The most distinctive residue of this site is the tryptophan at the very end of the target chain, a broad aromatic side chain in a patch of loops and helices. The target is the prophage maintenance system killer protein from Mycobacteriales, possibly just one domain of it, and the binder is a nanobody. Every structure and binding effect here is a computed prediction, and nothing has been measured.

Target sequence: MSIEHLSGTIIEGINARIGGGLRDHEMLAGAVGRPMTSAFGQEAFPTVWDKAGVYIHSLSSTQCFSDGNKRTAWISAVTFLELNGVGLRPVMTVEAEAFVLAVSRSLFDTTDDPGRTLRRAAEWFRVNAIW

Starting nanobody: QVQLVESGGGLVQAGGSLRLSCAASGSISSAYTPGWYRQAPGKERELVAAINRIGRTKYADSVKGRFTISRDNAKNTVYLQMNSLKPEDTAVYYCNFTKRRLRGGFIESEDYWGKGTPVTVSS

Predicted complex (target, then binder):
């Protein structure tokens, strides 16, 4: 029961469809690789929820594309979940935009807890999944 | 390309148990979500149980607590353990595998169905 990840080609295609273009190939490669990060045989982001949050953060904050980075991040995270058999409840555009903005700016991080935003993003996906 | 082989149906008395199996054969190189459906005479086919790629399960209300779906990824097989069977569980049971793939940022889905296995629960 392995988790299917998105390729850079797929994410680039998502962005192209909404009118963007690849600006930084190395940034995209880093963003694509980050959900799969592991050390000493342990994944940094083991659940689909963790990985969805990382897709949001990495793609919305790194400016890989000339335009549409936040929208690409959202569509990529949702596509990743659907590829793995997980659906979300209906999410209004303004809610999705606010969520992506909060994650991209790490709004819930504190000095003592720099991972808090990613954990809250993962939890948000988990509680809003209908399956 | 995907061939489904169902087994485990039959006649059983109320209160009894059956275990259905559905083995997927052929080249399995894509994502899929297995499930079980049933169709009683004169009724529409209904979802009984499904299990997604990450192991989360979904059940019809009428079978919750009595039926358990599971999968064996090494054997590409999905199971339905049916306990405390009732006459109203009498139906033809179908396994279903949904194949998913990405094309240009869109998810494309195709359903594969078994031929069905009859289950009869006598009172």
């Amino acid at each position: 029961m392995s988790i299917e990840h998105l390729s850079g080609t797929i994410i680039e295609g998502i962005n192209a469809r909404i009118g963007g273009g690849l600006r930084d190939h190395e940034m995209l490669a880093g963003a694509v690789g980050r959900p799969m990060t592991s050390a000493f045989g342990q994944e940094a982001f083991p659940t689909v929820w963790d990985k969805a949050g990382v897709y949001i953060h990495s793609l919305s904050s790194t400016q890989c594309f000339s335009d549409g980075n936040k929208r690409t991040a959202w569509i990529s995270a949702v596509t990743f979940l659907e590829l793995n058999g997980v659906g979300l409840r209906p999410v209004m555009t303004v809610e999705a935009e606010a969520f992506v903005l909060a994650v991209s700016r790490s709004l819930f991080d504190t000095t003592d807890d720099p991972g808090r935003t990613l954990r809250r993003a993962a939890e948000w996906f988990r509680v809003n999944a209908i399956w | 390309q995907v061939q489904l082989v169902e087994s485990g149906g039959g006649l059983v008395q109320a209160g009894g148990s059956l275990r259905l199996s559905c083995a997927a054969s052929g080249s399995i190189s894509s994502a899929y979500t297995p499930g079980w459906y049933r169709q009683a005479p004169g009724k529409e086919r209904e979802l009984v149980a499904a299990i997604n790629r990450i192991g989360r399960t979904k059940y019809a209300d009428s079978v919750k607590g009595r039926f358990t779906i599971s999968r064996d990824n090494a054997k590409n097989t999905v199971y339905l353990q049916m306990n405390s069977l009732k006459p109203e569980d009498t139906a033809v049971y179908y396994c279903n595998f949904t194949k998913r793939r990405l094309r240009g940022g869109f998810i494309e889905s195709e359903d594969y169905w078994g031929k069905g296995t009859p289950v009869t629960v006598s009172s």

Numbering runs sequentially along each chain, with no antibody scheme applied. Every mutation is on the nanobody and is compared with the working design, the best one so far. At first that is the starting sequence, which cannot be placed on the target with confidence.

Round 1 tries N52→M in CDR2, and predicted affinity falls. A short amide becomes a longer, nonpolar chain, but neither version docks reliably, so there are no contacts to explain the drop.

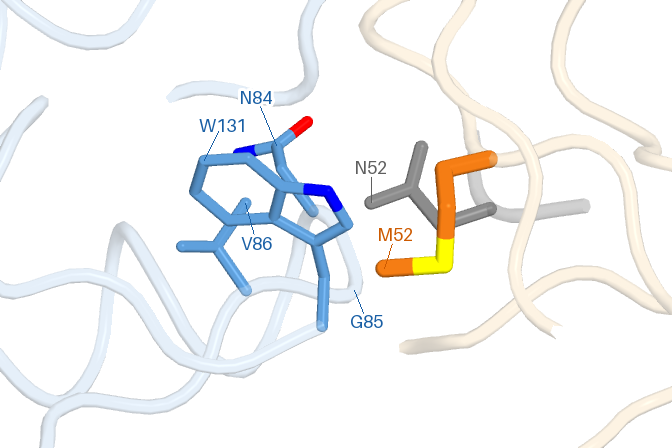
N52→M near target N84, G85, V86 and W131, with the old side chain gray, the new one orange and target residues blue. The close-ups each come from a single predicted structure, whose polar contacts are dashed; the description keeps to bonds found in a majority of the models.

With N52→D in round 2, predicted affinity also falls. Aspartate keeps the shape of asparagine while trading its side-chain hydrogen-bond donor for a negative charge. The placement is still too uncertain to say why that hurts, and N52 stays.

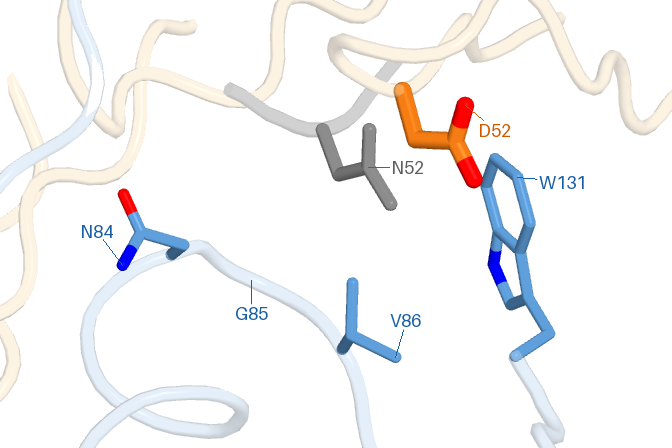
N52→D near target N84, G85, V86 and W131.

Round 3 makes G104→D in CDR3, and predicted affinity holds about steady. The aspartate only grazes target R17, with no salt bridge despite their opposite charges. The mutation is not kept.

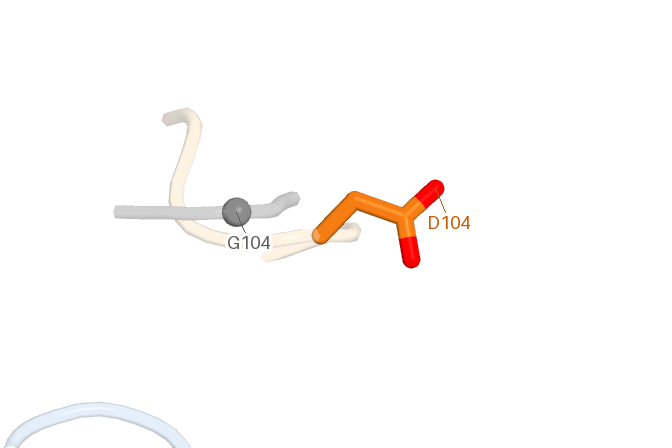
G104→D, with no target residue near enough to draw.

Next comes I54→V in CDR2, and predicted affinity rises. The nanobody now settles into a defined pose, with V54 against target W49 and V86. Valine is one carbon smaller than isoleucine and may fit this hydrophobic spot more comfortably, though there are no reliable isoleucine contacts to compare. V54 enters the working design.

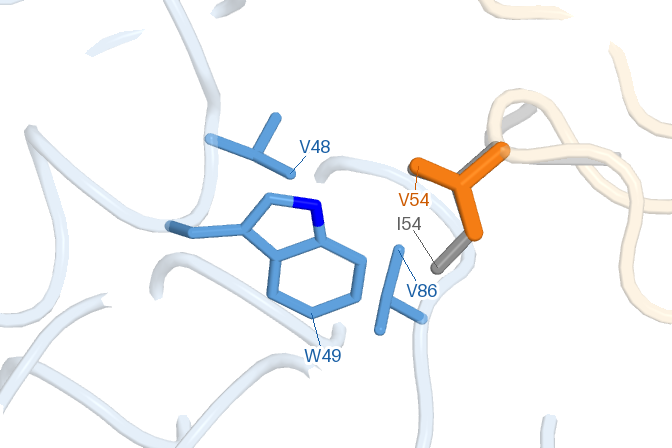
I54→V beside target V48, W49 and V86, with the two binders superimposed.

In round 5, A31→R in CDR1 leaves predicted affinity essentially level. The alanine just brushes target S2, whereas the arginine lies against target E4 and forms a salt bridge with it. An exposed ion pair often earns little once the cost of shedding water is paid, which may be the case here. A31 stays.

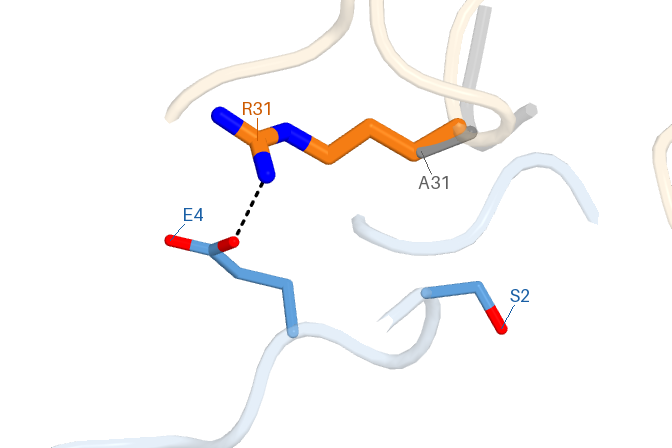
A31→R beside target S2 and E4.

Round 6 tests R56→E in CDR2, and predicted affinity falls sharply. R56 sits near the similarly charged target R126, so reversing the charge looks sensible on paper. But R56 also hydrogen-bonds to the backbone of R126 and rests on target W131. Glutamate cannot donate that bond, a plausible reason why the pose becomes unreliable. The arginine remains.

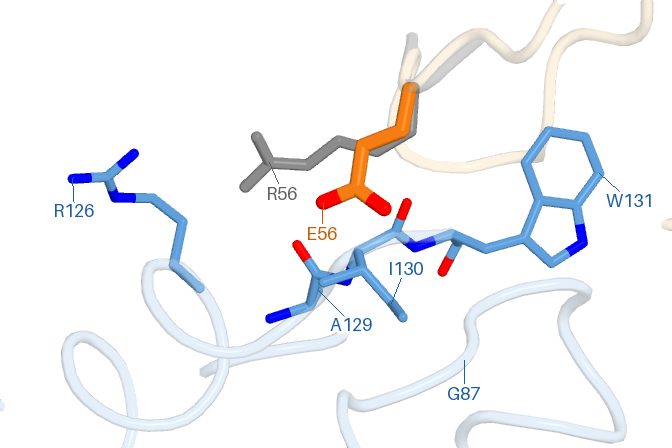
R56→E overlaid on the working design's pose, near target R126, A129, I130 and W131.

For I107→Y in CDR3, round 7 shows a steep fall in predicted affinity. The isoleucine lies against target E82, on a helix, while the tyrosine variant has no dependable pose. The ring may be too bulky for that surface, and the mutation is dropped.

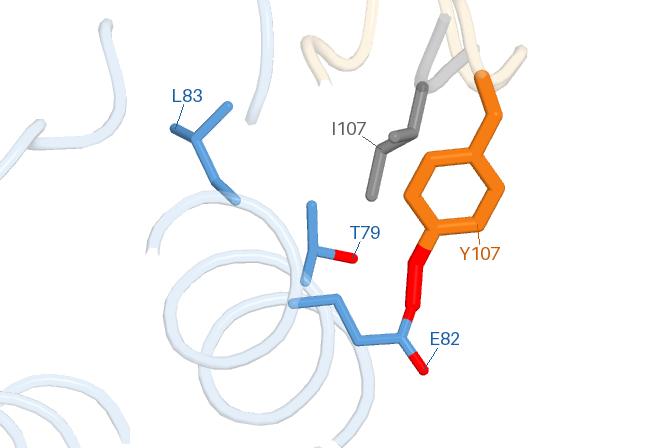
I107→Y beside target T79, E82 and L83.

Round 8 brings R100→Y, also in CDR3, and predicted affinity falls a long way. R100 leans on target L83, and with tyrosine the docking turns uncertain. A rigid ring probably cannot stand in for a long, flexible, charged chain here, so R100 stays.

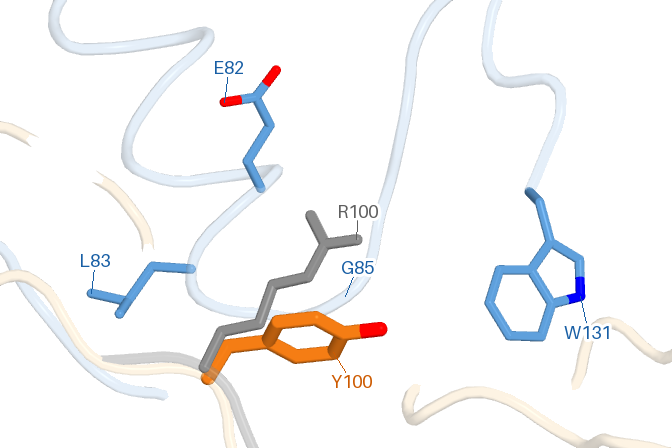
R100→Y near target E82, L83, G85 and W131.

With N52→L in round 9, predicted affinity falls heavily. The working design now shows what N52 does: it hydrogen-bonds to the backbones of target G85 and W131 and also packs against W131. Leucine is similar in size, but its side chain can make neither bond, which likely explains why the pose is lost. It is rejected.

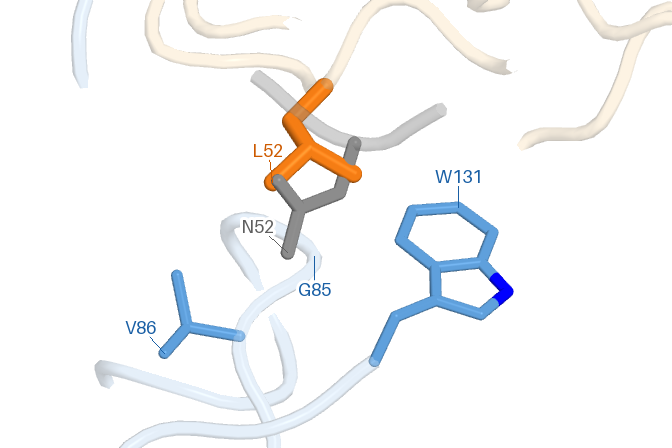
N52→L beside target G85, V86 and W131.

Round 10 makes R53→F in CDR2, and predicted affinity rises sharply. The arginine contacts target I3 and N84 and hydrogen-bonds to N84 and the backbone of target S2. Phenylalanine gives up those bonds and nestles among target M1, I3 and V48. CDR1 also engages target E4, with S29 and A31 packing against it and S30 bonding to its backbone. The gain could come from the ring, or from removing a long charged chain from a largely nonpolar corner. F53 joins V54 in the working design.

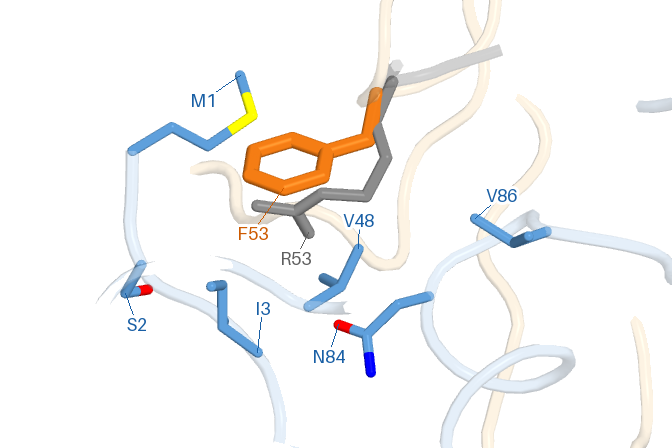
R53→F among target M1, S2, I3, V48, N84 and V86.

In round 11, N52→T brings a large fall in predicted affinity. Threonine still touches target W131 but loses both backbone hydrogen bonds. Farther away, framework R71 leaves target M1, and R100 loses its contacts with target E82 and G85. The position seems to need the exact reach and bonding pattern of the amide, which would fit the methionine, aspartate and leucine results too. N52 stays.

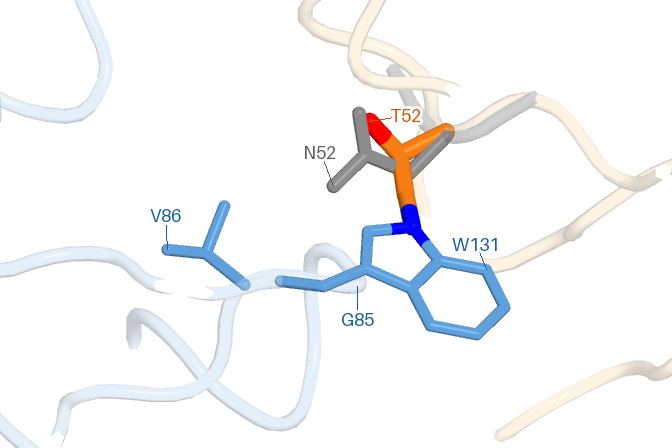
N52→T beside target G85, V86 and W131.

Round 12 repeats R56→E on the F53 background, and predicted affinity again falls steeply. Here R56 hydrogen-bonds to the backbones of both target R126 and A129 and lies against A129 and W131. With glutamate, no trustworthy pose remains. Those contacts appear to be worth more than relief from the nearby positive charge, so R56 is retained.

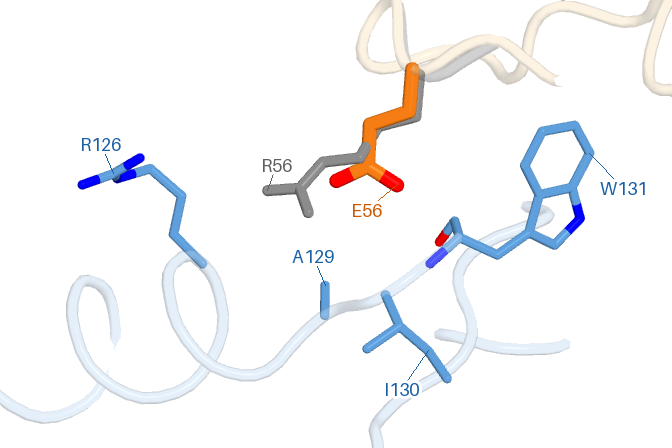
R56→E overlaid on the working design's pose, near target R126, A129, I130 and W131.

Under R100→Q in round 13, predicted affinity falls. The arginine hydrogen-bonds to the backbone of target E82 and touches target G85, while glutamine only meets target L83. A31 also slips off target E4, and R71 off target M1. Together with the tyrosine result, this suggests that arginine's reach or charge helps seat the nanobody. R100 stays.

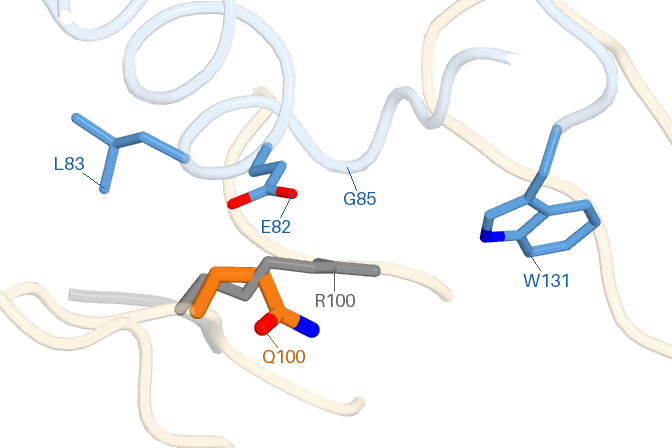
R100→Q near target E82, L83, G85 and W131.

Round 14 tries I107→V, and predicted affinity rises. Both side chains rest on target E82 and L83. Elsewhere, contacts actually disappear: R71 with target M1, L102 with target T79, and the bond from R100 to the E82 backbone. The contacts therefore do not explain the gain, although a preference for a compact side chain would agree with the tyrosine result. V107 is carried forward.

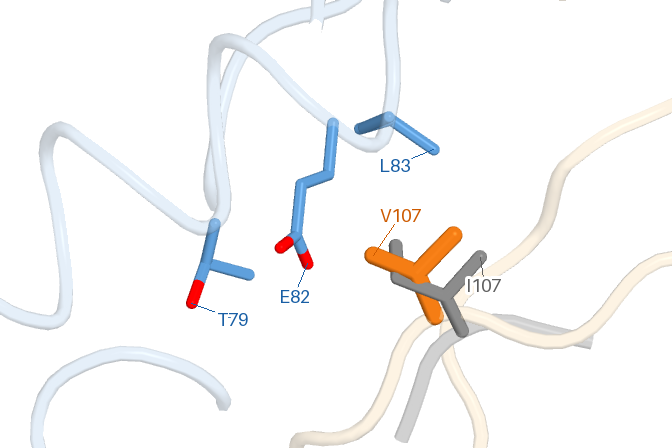
I107→V beside target T79, E82 and L83.

With F53→S in round 15, predicted affinity rises. The ring's packing with target M1, I3 and V48 is replaced by a hydrogen bond from serine to the backbone of target N84. S30 gives up its bonds to target E4 and N84 but now packs against I3, and R71 regains M1. So the ring is not essential, and its earlier benefit may have come mostly from removing arginine. S53 goes into the working design alongside V54 and V107.

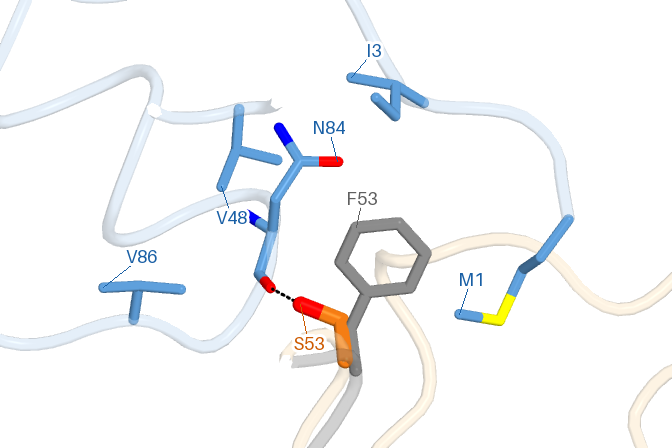
F53→S near target M1, I3, V48, N84 and V86.

Round 16 tests V54→L, and predicted affinity falls sharply. Leucine touches the same target W49 and V86, yet S30 loses target I3 and R56 loses its bond to the backbone of target R126. The longer side chain may nudge the nanobody out of position. That would fit valine also beating isoleucine, and V54 stays.

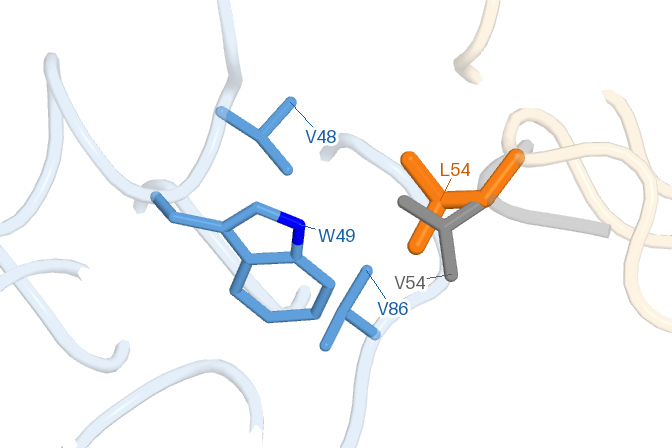
V54→L beside target V48, W49 and V86.

For A31→L in round 17, the fall in predicted affinity is large. Leucine keeps alanine's contact with target E4 and adds target L83. However, S29 loses its hydrogen bond and packing with E4, and S30 loses its backbone-to-backbone bond with target S2. Arginine was tolerated here in an earlier design, so size alone may not be the problem. Leucine's branched shape could be displacing CDR1, and A31 is kept.

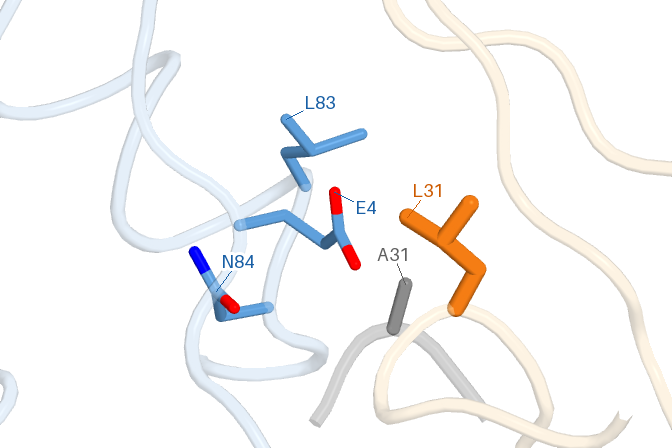
A31→L beside target E4, L83 and N84.

Round 18 makes S30→I in CDR1, and predicted affinity falls far. The serine touches target I3 and N84 and bonds to the backbone of target S2 through both its own backbone and its side chain. Isoleucine keeps the backbone pairing and packs against target M1, S2 and I3, but has no hydroxyl for the other bond. A31 loses target E4, R71 loses M1, and N52 loses its bond to target W131. The added bulk probably disturbs the wider interface, so S30 stays.

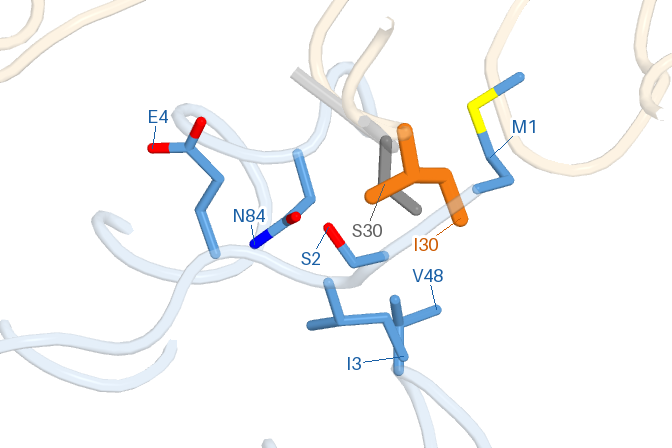
S30→I among target M1, S2, I3, E4, V48 and N84.

The best design overall is the one from round 15, which differs from the start by R53→S + I54→V + I107→V. Its predicted affinity is far higher than the starting nanobody's, and its interface is modelled with confidence.

Final nanobody: QVQLVESGGGLVQAGGSLRLSCAASGSISSAYTPGWYRQAPGKERELVAAINSVGRTKYADSVKGRFTISRDNAKNTVYLQMNSLKPEDTAVYYCNFTKRRLRGGFVESEDYWGKGTPVTVSS

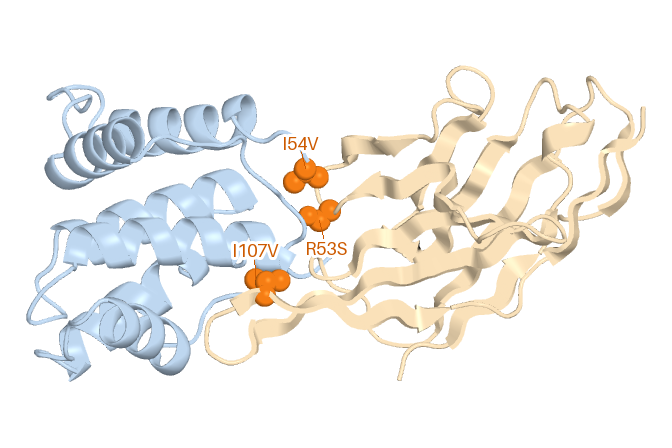
The final complex, with the target pale blue, the nanobody pale orange and the side chains that differ from the start as orange spheres.

On this target, the predictions favor a binder that surrounds the terminal W131 and hydrogen-bonds to the exposed backbone nearby. Nanobody T33, A50, N52 and K58 all lie against that tryptophan. Position 52 needs asparagine, which bonds to target G85 and W131, and position 56 favors arginine, which bonds to target R126 and A129. Between them, serine at 53 reaches the backbone of target N84, and valine is the best size tried at 54 for target W49 and V86.

At the target's N-terminus, the predictions favor small CDR1 residues, with S29 and A31 meeting target E4 and S30 pairing with target S2. Along the helix bearing target E82 and L83, they favor arginine at 100 and a compact valine at 107. Nanobody R71 and N73 also touch target M1, L102 touches I10 and L83, and F106 touches R17, but those positions are untested.

The modelled results argue against replacing N52, putting glutamate at 56, keeping arginine at 53, placing tyrosine at 100 or 107, and adding bulkier branched side chains at 30, 31 or 54. An extra contact at one position can come with lost hydrogen bonds at others, so the predictions reward a close fit more than added bulk.